The target is a histidine kinase from Streptomyces, and the sequence used here may represent just one of its domains. The binding site combines helical residues with neighbouring strands and loops, and the binder is a helical miniprotein of 70 residues.

Target sequence: MLTVLVLASIARAPGLIAQAEGVPEVHVLSHTHDSVLALARARILLPDVFVIDLSAMFTPDAASVVHRARRIEPACTVVVHADGQVIGVVRPDTATDKDRGAGGRLTDTLRGLAG

Starting binder: PTVREALERFLREYRFWKRKERRSFRRLREEVEENGMSREQAAAEAVLITETFGRLIRRAFERFLREVRQ

Modelled complex:
Amino acid sequence: MLTVLVLASIARAPGLIAQAEGVPEVHVLSHTHDSVLALARARILLPDVFVIDLSAMFTPDAASVVHRARRIEPACTVVVHADGQVIGVVRPDTATDKDRGAGGRLTDTLRGLAG
Amino acid sequence: PTVREALERFLREYRFWKRKERRSFRRLREEVEENGMSREQAAAEAVLITETFGRLIRRAFERFLREVRQ
């Protein structure tokens, strides 16, 4: 089973949740539009994947949230999403990401991570 | 699947979610003790933990019921 936490705006969260939960073996634990609350929940719920949709924040805040999310112990995979696409995947144990995570749908990324 | 196989699958998932729930409560205690989470926020997050895993267990039970109706 792959567990997911979603940080996204109120308007966009339902669509992202539906996409994620459409993938077999993927379970969304929680979602919020508040980045501070999302980081606290990540430390508590320990998701395998933290999906950060940039619609939930301004760009400068996004870099800070991603940076803090990568420091959670134990580490989770961070998926950065914007405009209907995954624009980055940061895995906890790699200095490099072979595919860089760019240019894909959330369902395809989650399917790969659940595999 | 047989009723026994479906039940065993449900019980494995039930135990999995209960184990994660216990771990989340431990982490919540650490947030209070080590990171200064307020009592009000901790109460809200405790409700969240219970509701989150309760929902996932209920979904697992509903899948079991669908399987045994086949």

On the binder's first helix, E13, F16 and W17 gather around target M1, while R23, S24, R27 and E31 face the stretch from target R43 to L46. The second helix runs past target R41, I44 and L45 to the strand carrying target H27 and L29. All structures and effects described here come from computer prediction, with nothing measured in a laboratory. Each round mutates the running best, initially the starting binder, and its mutations are carried forward only if the variant comes out ahead.

Round 1 makes E13->I + L48->K, and the modelled interface deteriorates sharply. Binder E13 originally rests on target M1, and binder L48 on target R41, but the variant cannot be placed reliably on the target. A lysine beside that arginine could cause charge repulsion, although the two mutations cannot be judged separately.

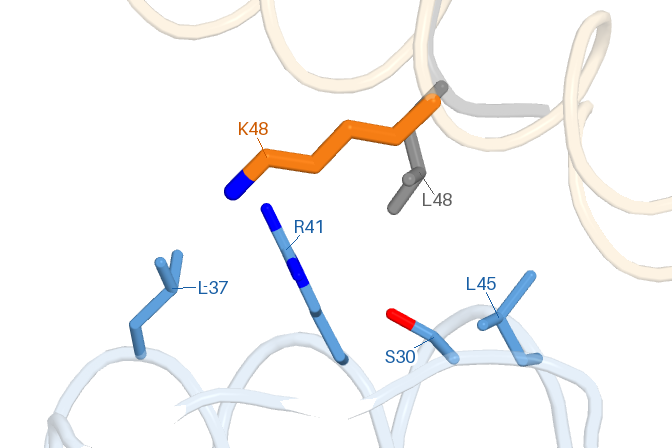
L48->K is overlaid on the earlier pose, with the old side chain in gray, the new one in orange and target S30, L37, R41 and L45 in blue. The close-ups each come from a single predicted structure, whose polar contacts are dashed; only those that persist from model to model count as bonds in the text.

Round 2 tries N35->R, which comes out ahead. The asparagine only grazes target R43, whereas the longer arginine lies against it despite their shared positive charge. Binder R23 also gains a hydrogen bond to the backbone of target L46, while binder E45 loses its salt bridge to target R41. The added contacts may outweigh the electrostatic cost. N35->R enters the running best.

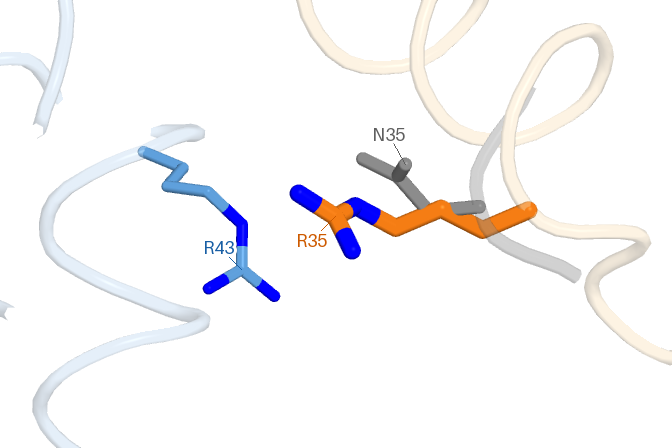
N35->R is shown beside target R43.

In round 3, L48->H is expected to hurt badly. Leucine offers a nonpolar surface to the long side chain of target R41, and with histidine there is no dependable pose to inspect. The rigid, more polar ring may fit poorly in this version of the binder.

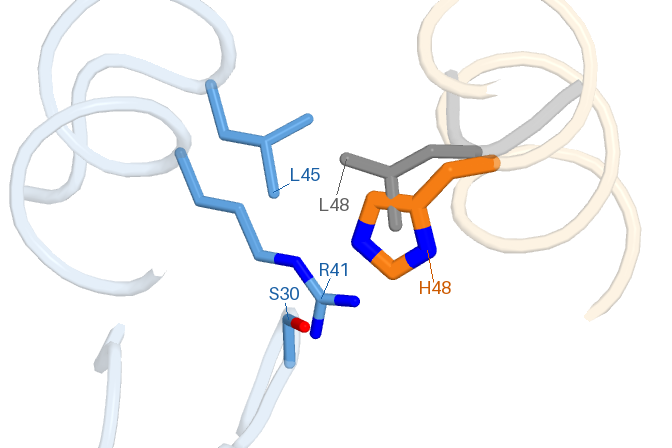
L48->H is overlaid on the earlier pose near target S30, R41 and L45.

Round 4 tests L48->E, and the variant comes out far behind. The glutamate still lies against target R41 and adds a hydrogen bond to target S30. Binder E45 regains its salt bridge, while binder R23 loses its backbone hydrogen bond. These reasonable-looking contacts do not explain so large a setback.

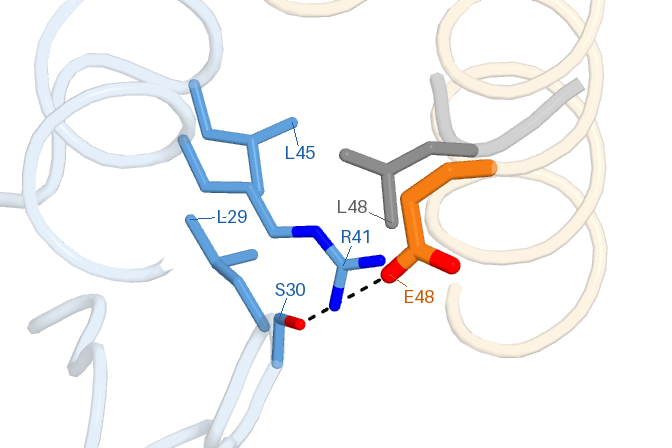
L48->E appears with target L29, S30, R41 and L45.

With F16->L + R55->P in round 5, the modelled interface deteriorates. Binder F16 touches target M1 and binder R55 hydrogen-bonds to the backbone of target V28 and L29, but neither replacement keeps a lasting contact. Binder E13 also leaves target M1, and binder R59 loses its salt bridge to target E21. Proline may distort the second helix, though the smaller side chain at position 16 could contribute too.

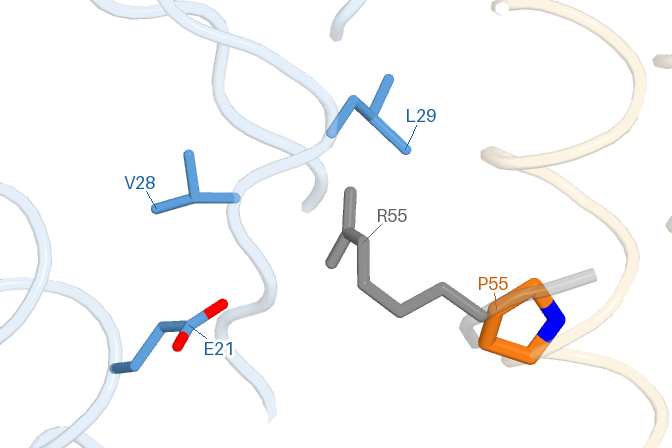
R55->P is shown with target E21, V28 and L29.

Round 6 introduces W17->Y, which comes out far behind. The tryptophan spans target M1, T3 and H27, and with tyrosine the prediction finds no convincing arrangement of the two proteins. Aromatic character alone seems insufficient, perhaps because covering this patch takes tryptophan's broader double ring.

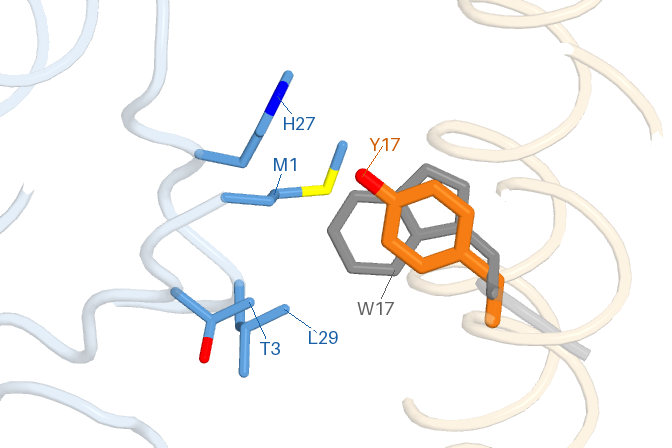
W17->Y is shown among target M1, T3, H27 and L29.

Round 7 combines W17->N + R27->D, a pair expected to hurt greatly. Besides the tryptophan, it removes an arginine that lies against target I44 and L46 and hydrogen-bonds to the backbone of target R43 and E73. No trustworthy pose remains. Given round 6, losing the tryptophan could be enough, so the aspartate's own effect is unknown.

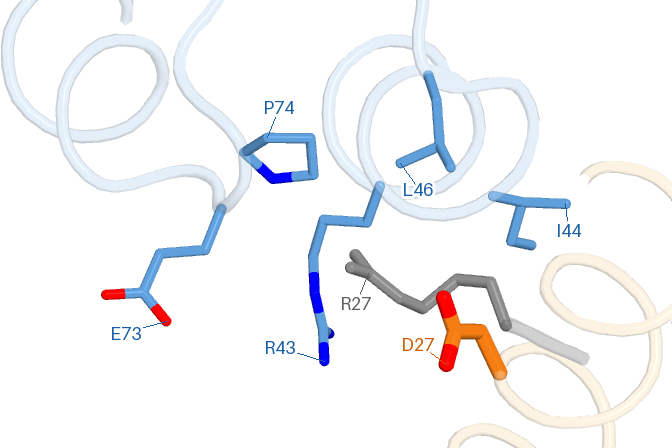
R27->D appears with target R43, I44, L46, E73 and P74.

In round 8, F16->Y + L48->E comes out behind. Tyrosine preserves the phenylalanine's contact with target M1. The glutamate again reaches target S30 and now forms a salt bridge with target R41, as does binder E45, while binder R23 loses its backbone hydrogen bond. The setback is milder than with L48->E alone, suggesting that tyrosine offsets some of the cost.

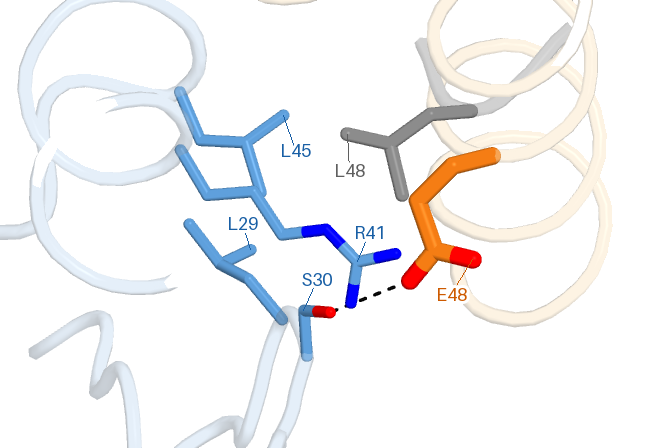
L48->E is drawn beside target L29, S30, R41 and L45.

Round 9 makes W17->Q + L56->Y, and the modelled interface deteriorates severely. Binder L56 touches only target H27, whereas tyrosine also reaches target M1 and L29. The glutamine, however, holds none of the tryptophan's contacts, and binder E13 and F16 both leave target M1. A larger ring on the second helix apparently cannot replace what the first helix loses.

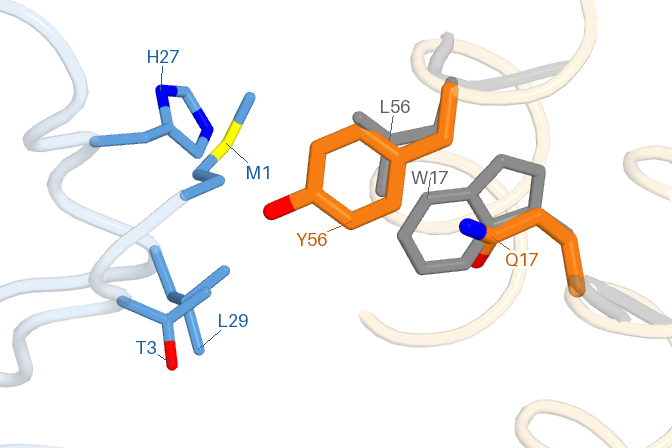
W17->Q + L56->Y is shown near target M1, T3, H27 and L29, with the old binder overlaid on the new pose.

R23->K, in round 10, leaves the prediction about level. Lysine keeps the positive charge and still rests on target L46, but lacks the hydrogen bond to its backbone. Elsewhere, binder T52 gains contact with target L45 and packing around target R43 loosens. The hydrogen bond seems dispensable here, but without a gain the running best retains R23.

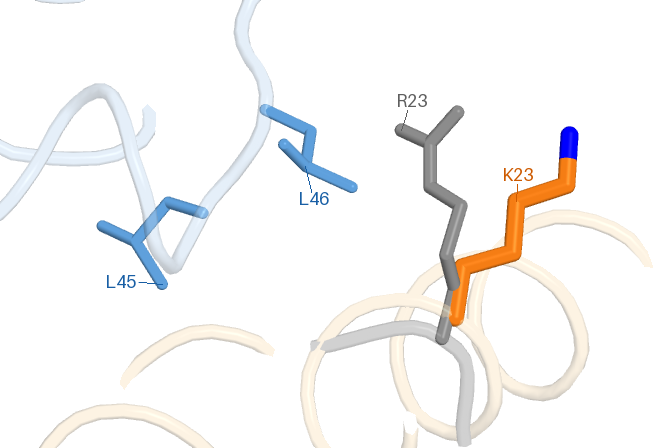
R23->K is shown next to target L45 and L46.

Round 11 pairs R27->A + L48->H, and the modelled interface improves. Alanine keeps the contact with target I44 while giving up the arginine's other interactions. Histidine lies against target S30 and R41 and hydrogen-bonds to the serine. Binder E45 recovers its salt bridge to target R41, although binder R23 loses its backbone hydrogen bond. Both mutations join the running best.

This variant differs from that of round 3 only by R27->A, so the alanine is what changes the result when histidine is present. Removing the long arginine may let the binder settle into a position that suits the ring. The effect of alanine without histidine is not isolated.

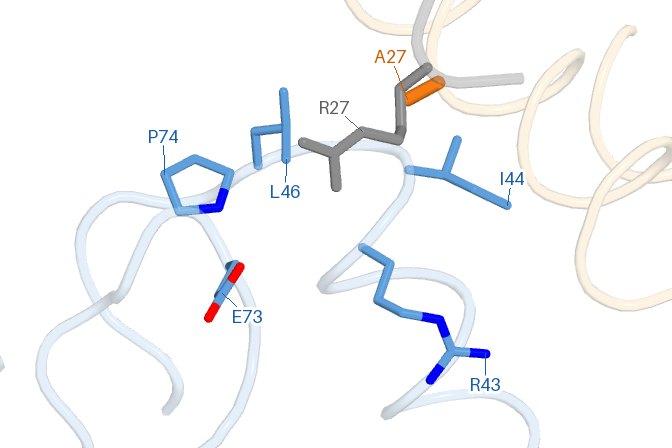
R27->A appears with target R43, I44, L46, E73 and P74.

Round 12 tries S24->N + H48->L and comes out far behind. The mutations remove two hydrogen-bonding side chains, binder S24 at the backbone of target I44 and binder H48 at target S30, and the binder's placement becomes uncertain. Asparagine may be a poor fit, or leucine may no longer suit position 48 once position 27 is alanine.

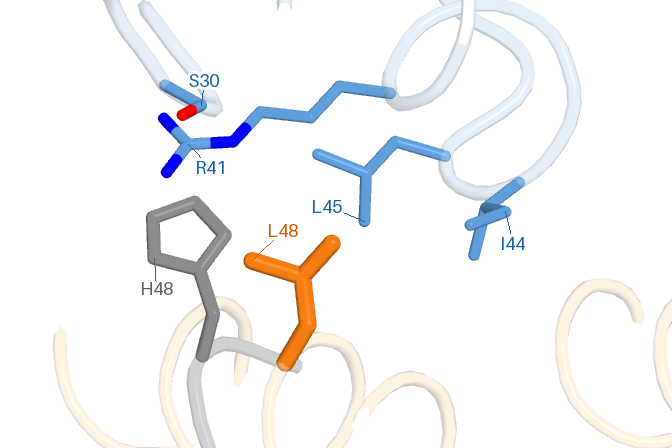
H48->L is shown with target S30, R41, I44 and L45.

In round 13, Q41->M + E45->Q is expected to hurt considerably. Binder Q41 only brushes target L37, and methionine makes no persistent contact. Binder E45 lies against target R41 and I44 and pairs with the arginine's charge, whereas neutral glutamine scarcely reaches them. Hydrogen bonds from binder T52 to target L29 and from binder R55 to target V28 also disappear. The lost salt bridge is a plausible cause, though neither mutation is tested alone.

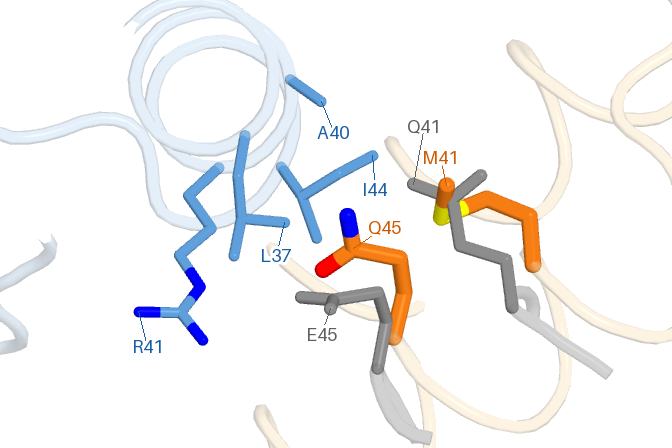
Q41->M + E45->Q is drawn with target L37, A40, R41 and I44.

Round 14 introduces R35->Q + R55->W, and the modelled interface deteriorates sharply. Glutamine gives up the contact with target R43, and tryptophan fails to replace the hydrogen bonds to the backbone of target V28 and L29. Arginine's reach and hydrogen-bond donors probably suit that strand better than a bulky ring does, but either loss could matter.

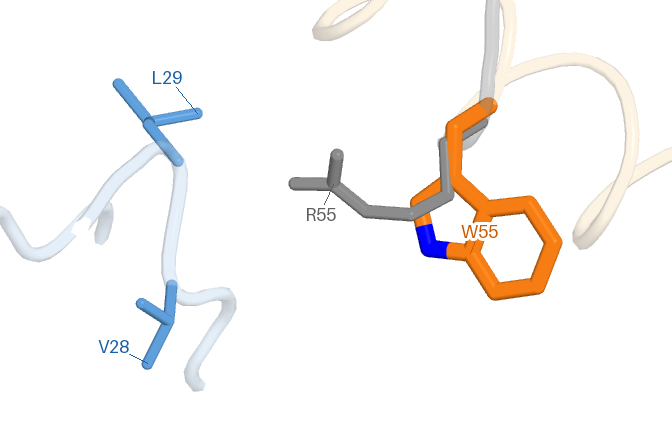
R55->W is shown beside target V28 and L29.

With L28->V + R35->D, round 15 comes out behind. Valine touches target I44 just as leucine does, although binder E31 loses its contact there. Aspartate might seem a natural partner for target R43, yet it forms no lasting interaction. Reach may matter more than charge at position 35, with the caveat that the smaller valine could share the blame.

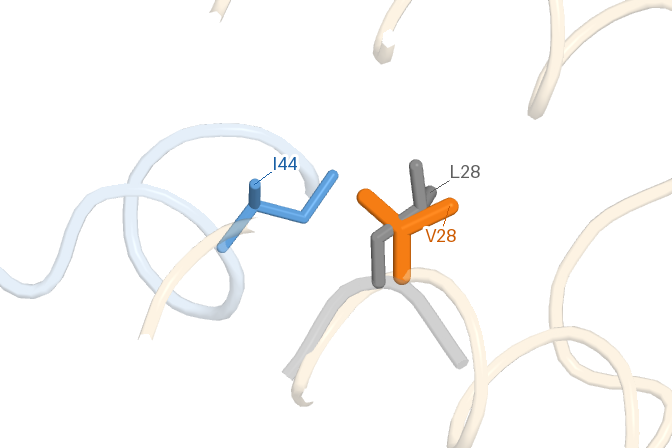
L28->V is shown against target I44.

Round 16 tests I49->T, with essentially no change in the prediction. Isoleucine touches target I44, while threonine touches the adjacent L45. Both side chains branch close to the backbone, and that similar shape may explain the tolerance. The running best keeps I49.

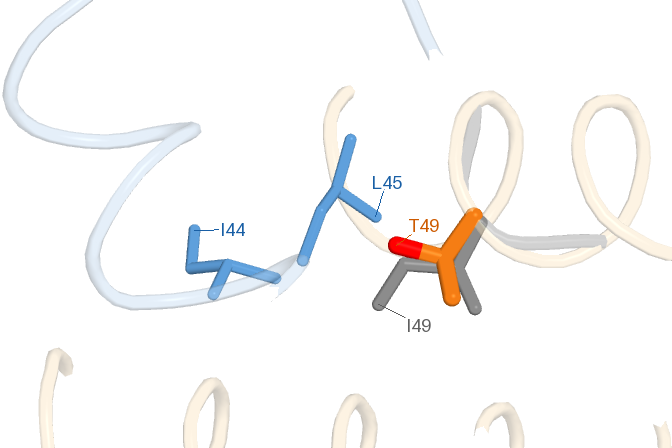
I49->T appears with target I44 and L45.

In round 17, S24->V comes out about even. Valine cannot make serine's hydrogen bond to the backbone of target I44, but it lies against both I44 and L45. Binder K20 gains hydrogen bonds to the backbone of target L45 and L46, while binder I49 leaves target I44. The gains and losses appear to cancel, and serine stays.

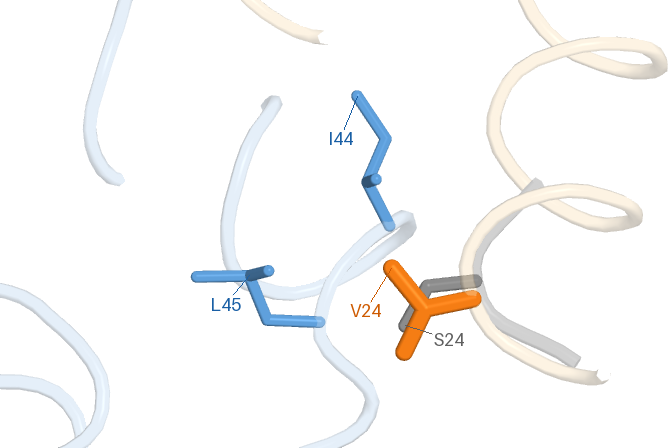
S24->V is drawn beside target I44 and L45.

Round 18 makes F10->Y + E30->R, which is expected to help. Neither binder position has a sustained contact with the target before or after. Binder H48 even loses some packing against target S30, and binder T52 its hydrogen bond to target L29, so the contacts do not explain the gain. An indirect effect on the binder's own helices is possible. Both mutations are carried forward, with neither credited separately.

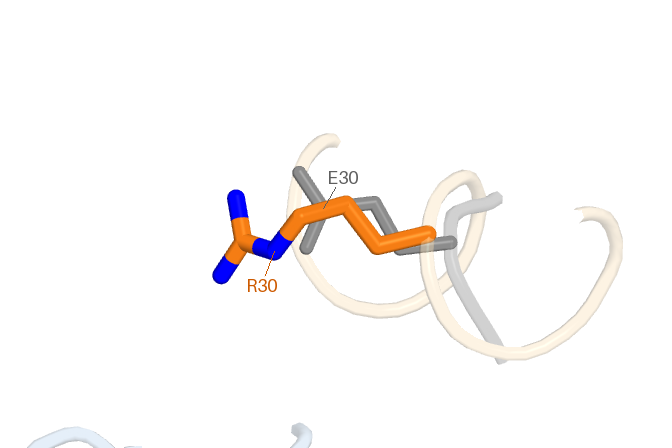
E30->R is shown with no target residue near enough to be drawn.

Round 19 tries A27->M + L56->E, and the variant comes out far behind. In the running best, binder A27 rests on target I44 and binder L56 on target H27, but the variant has no reliable pose. Methionine may crowd the first contact, or glutamate may bring an unwelcome charge to the second.

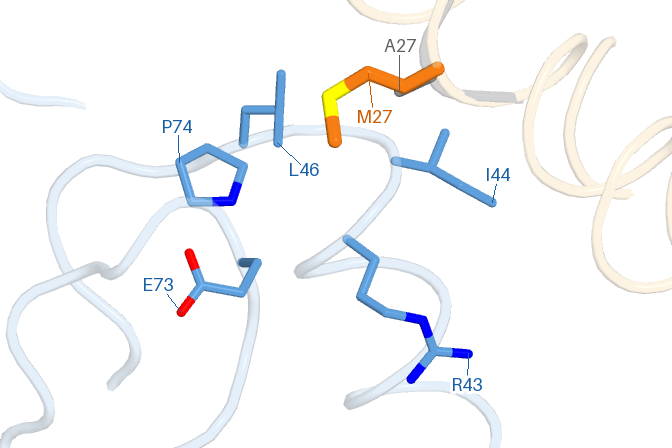
A27->M is overlaid on the earlier pose near target R43, I44, L46, E73 and P74.

The best design overall is that of round 18, which carries F10->Y + R27->A + E30->R + N35->R + L48->H. It comes out far ahead of the starting binder, and its interface is predicted with confidence.

Final binder: PTVREALERYLREYRFWKRKERRSFRALRREVEERGMSREQAAAEAVHITETFGRLIRRAFERFLREVRQ

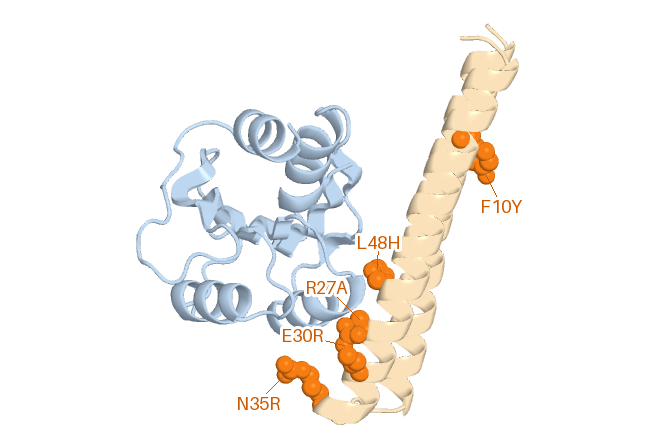
The final complex shows the target in pale blue and the binder in pale orange, with side chains that differ from the start as orange spheres.

The predictions favor a binder that covers two patches on this target. At target M1, T3 and H27, they favor tryptophan at binder position 17, supported by E13, an aromatic ring at 16 and leucine at 56. Every variant lacking that tryptophan comes out far behind. The nonpolar patch at target I44, L45 and L46 is more forgiving. Binder R23, S24, A27, L28, I49 and F53 surround it, and lysine at 23, valine at 24 or threonine at 49 each makes little predicted difference.

Around these patches, the favored design sets binder E31, E45 and R59 against the opposite charges of target R43, R41 and E21, respectively. It also uses long arginines at binder position 35, to lie against target R43, and at 55, to hydrogen-bond to the strand backbone at target L29. Histidine at binder position 48 links target S30 and R41, but is favored with alanine at 27 and strongly disfavored with arginine there. Binder Y10 and R30 are favored as a pair, without direct contacts.

The predictions argue against replacing binder W17 or putting a charged side chain at 48. With less certainty, because the mutations come in pairs, they also argue against neutralizing E45, shortening R35, placing proline or tryptophan at 55, or placing glutamate at 56. An added hydrogen bond or salt bridge does not by itself ensure a better modelled interface, so each side chain has to be judged together with the rest of the binder.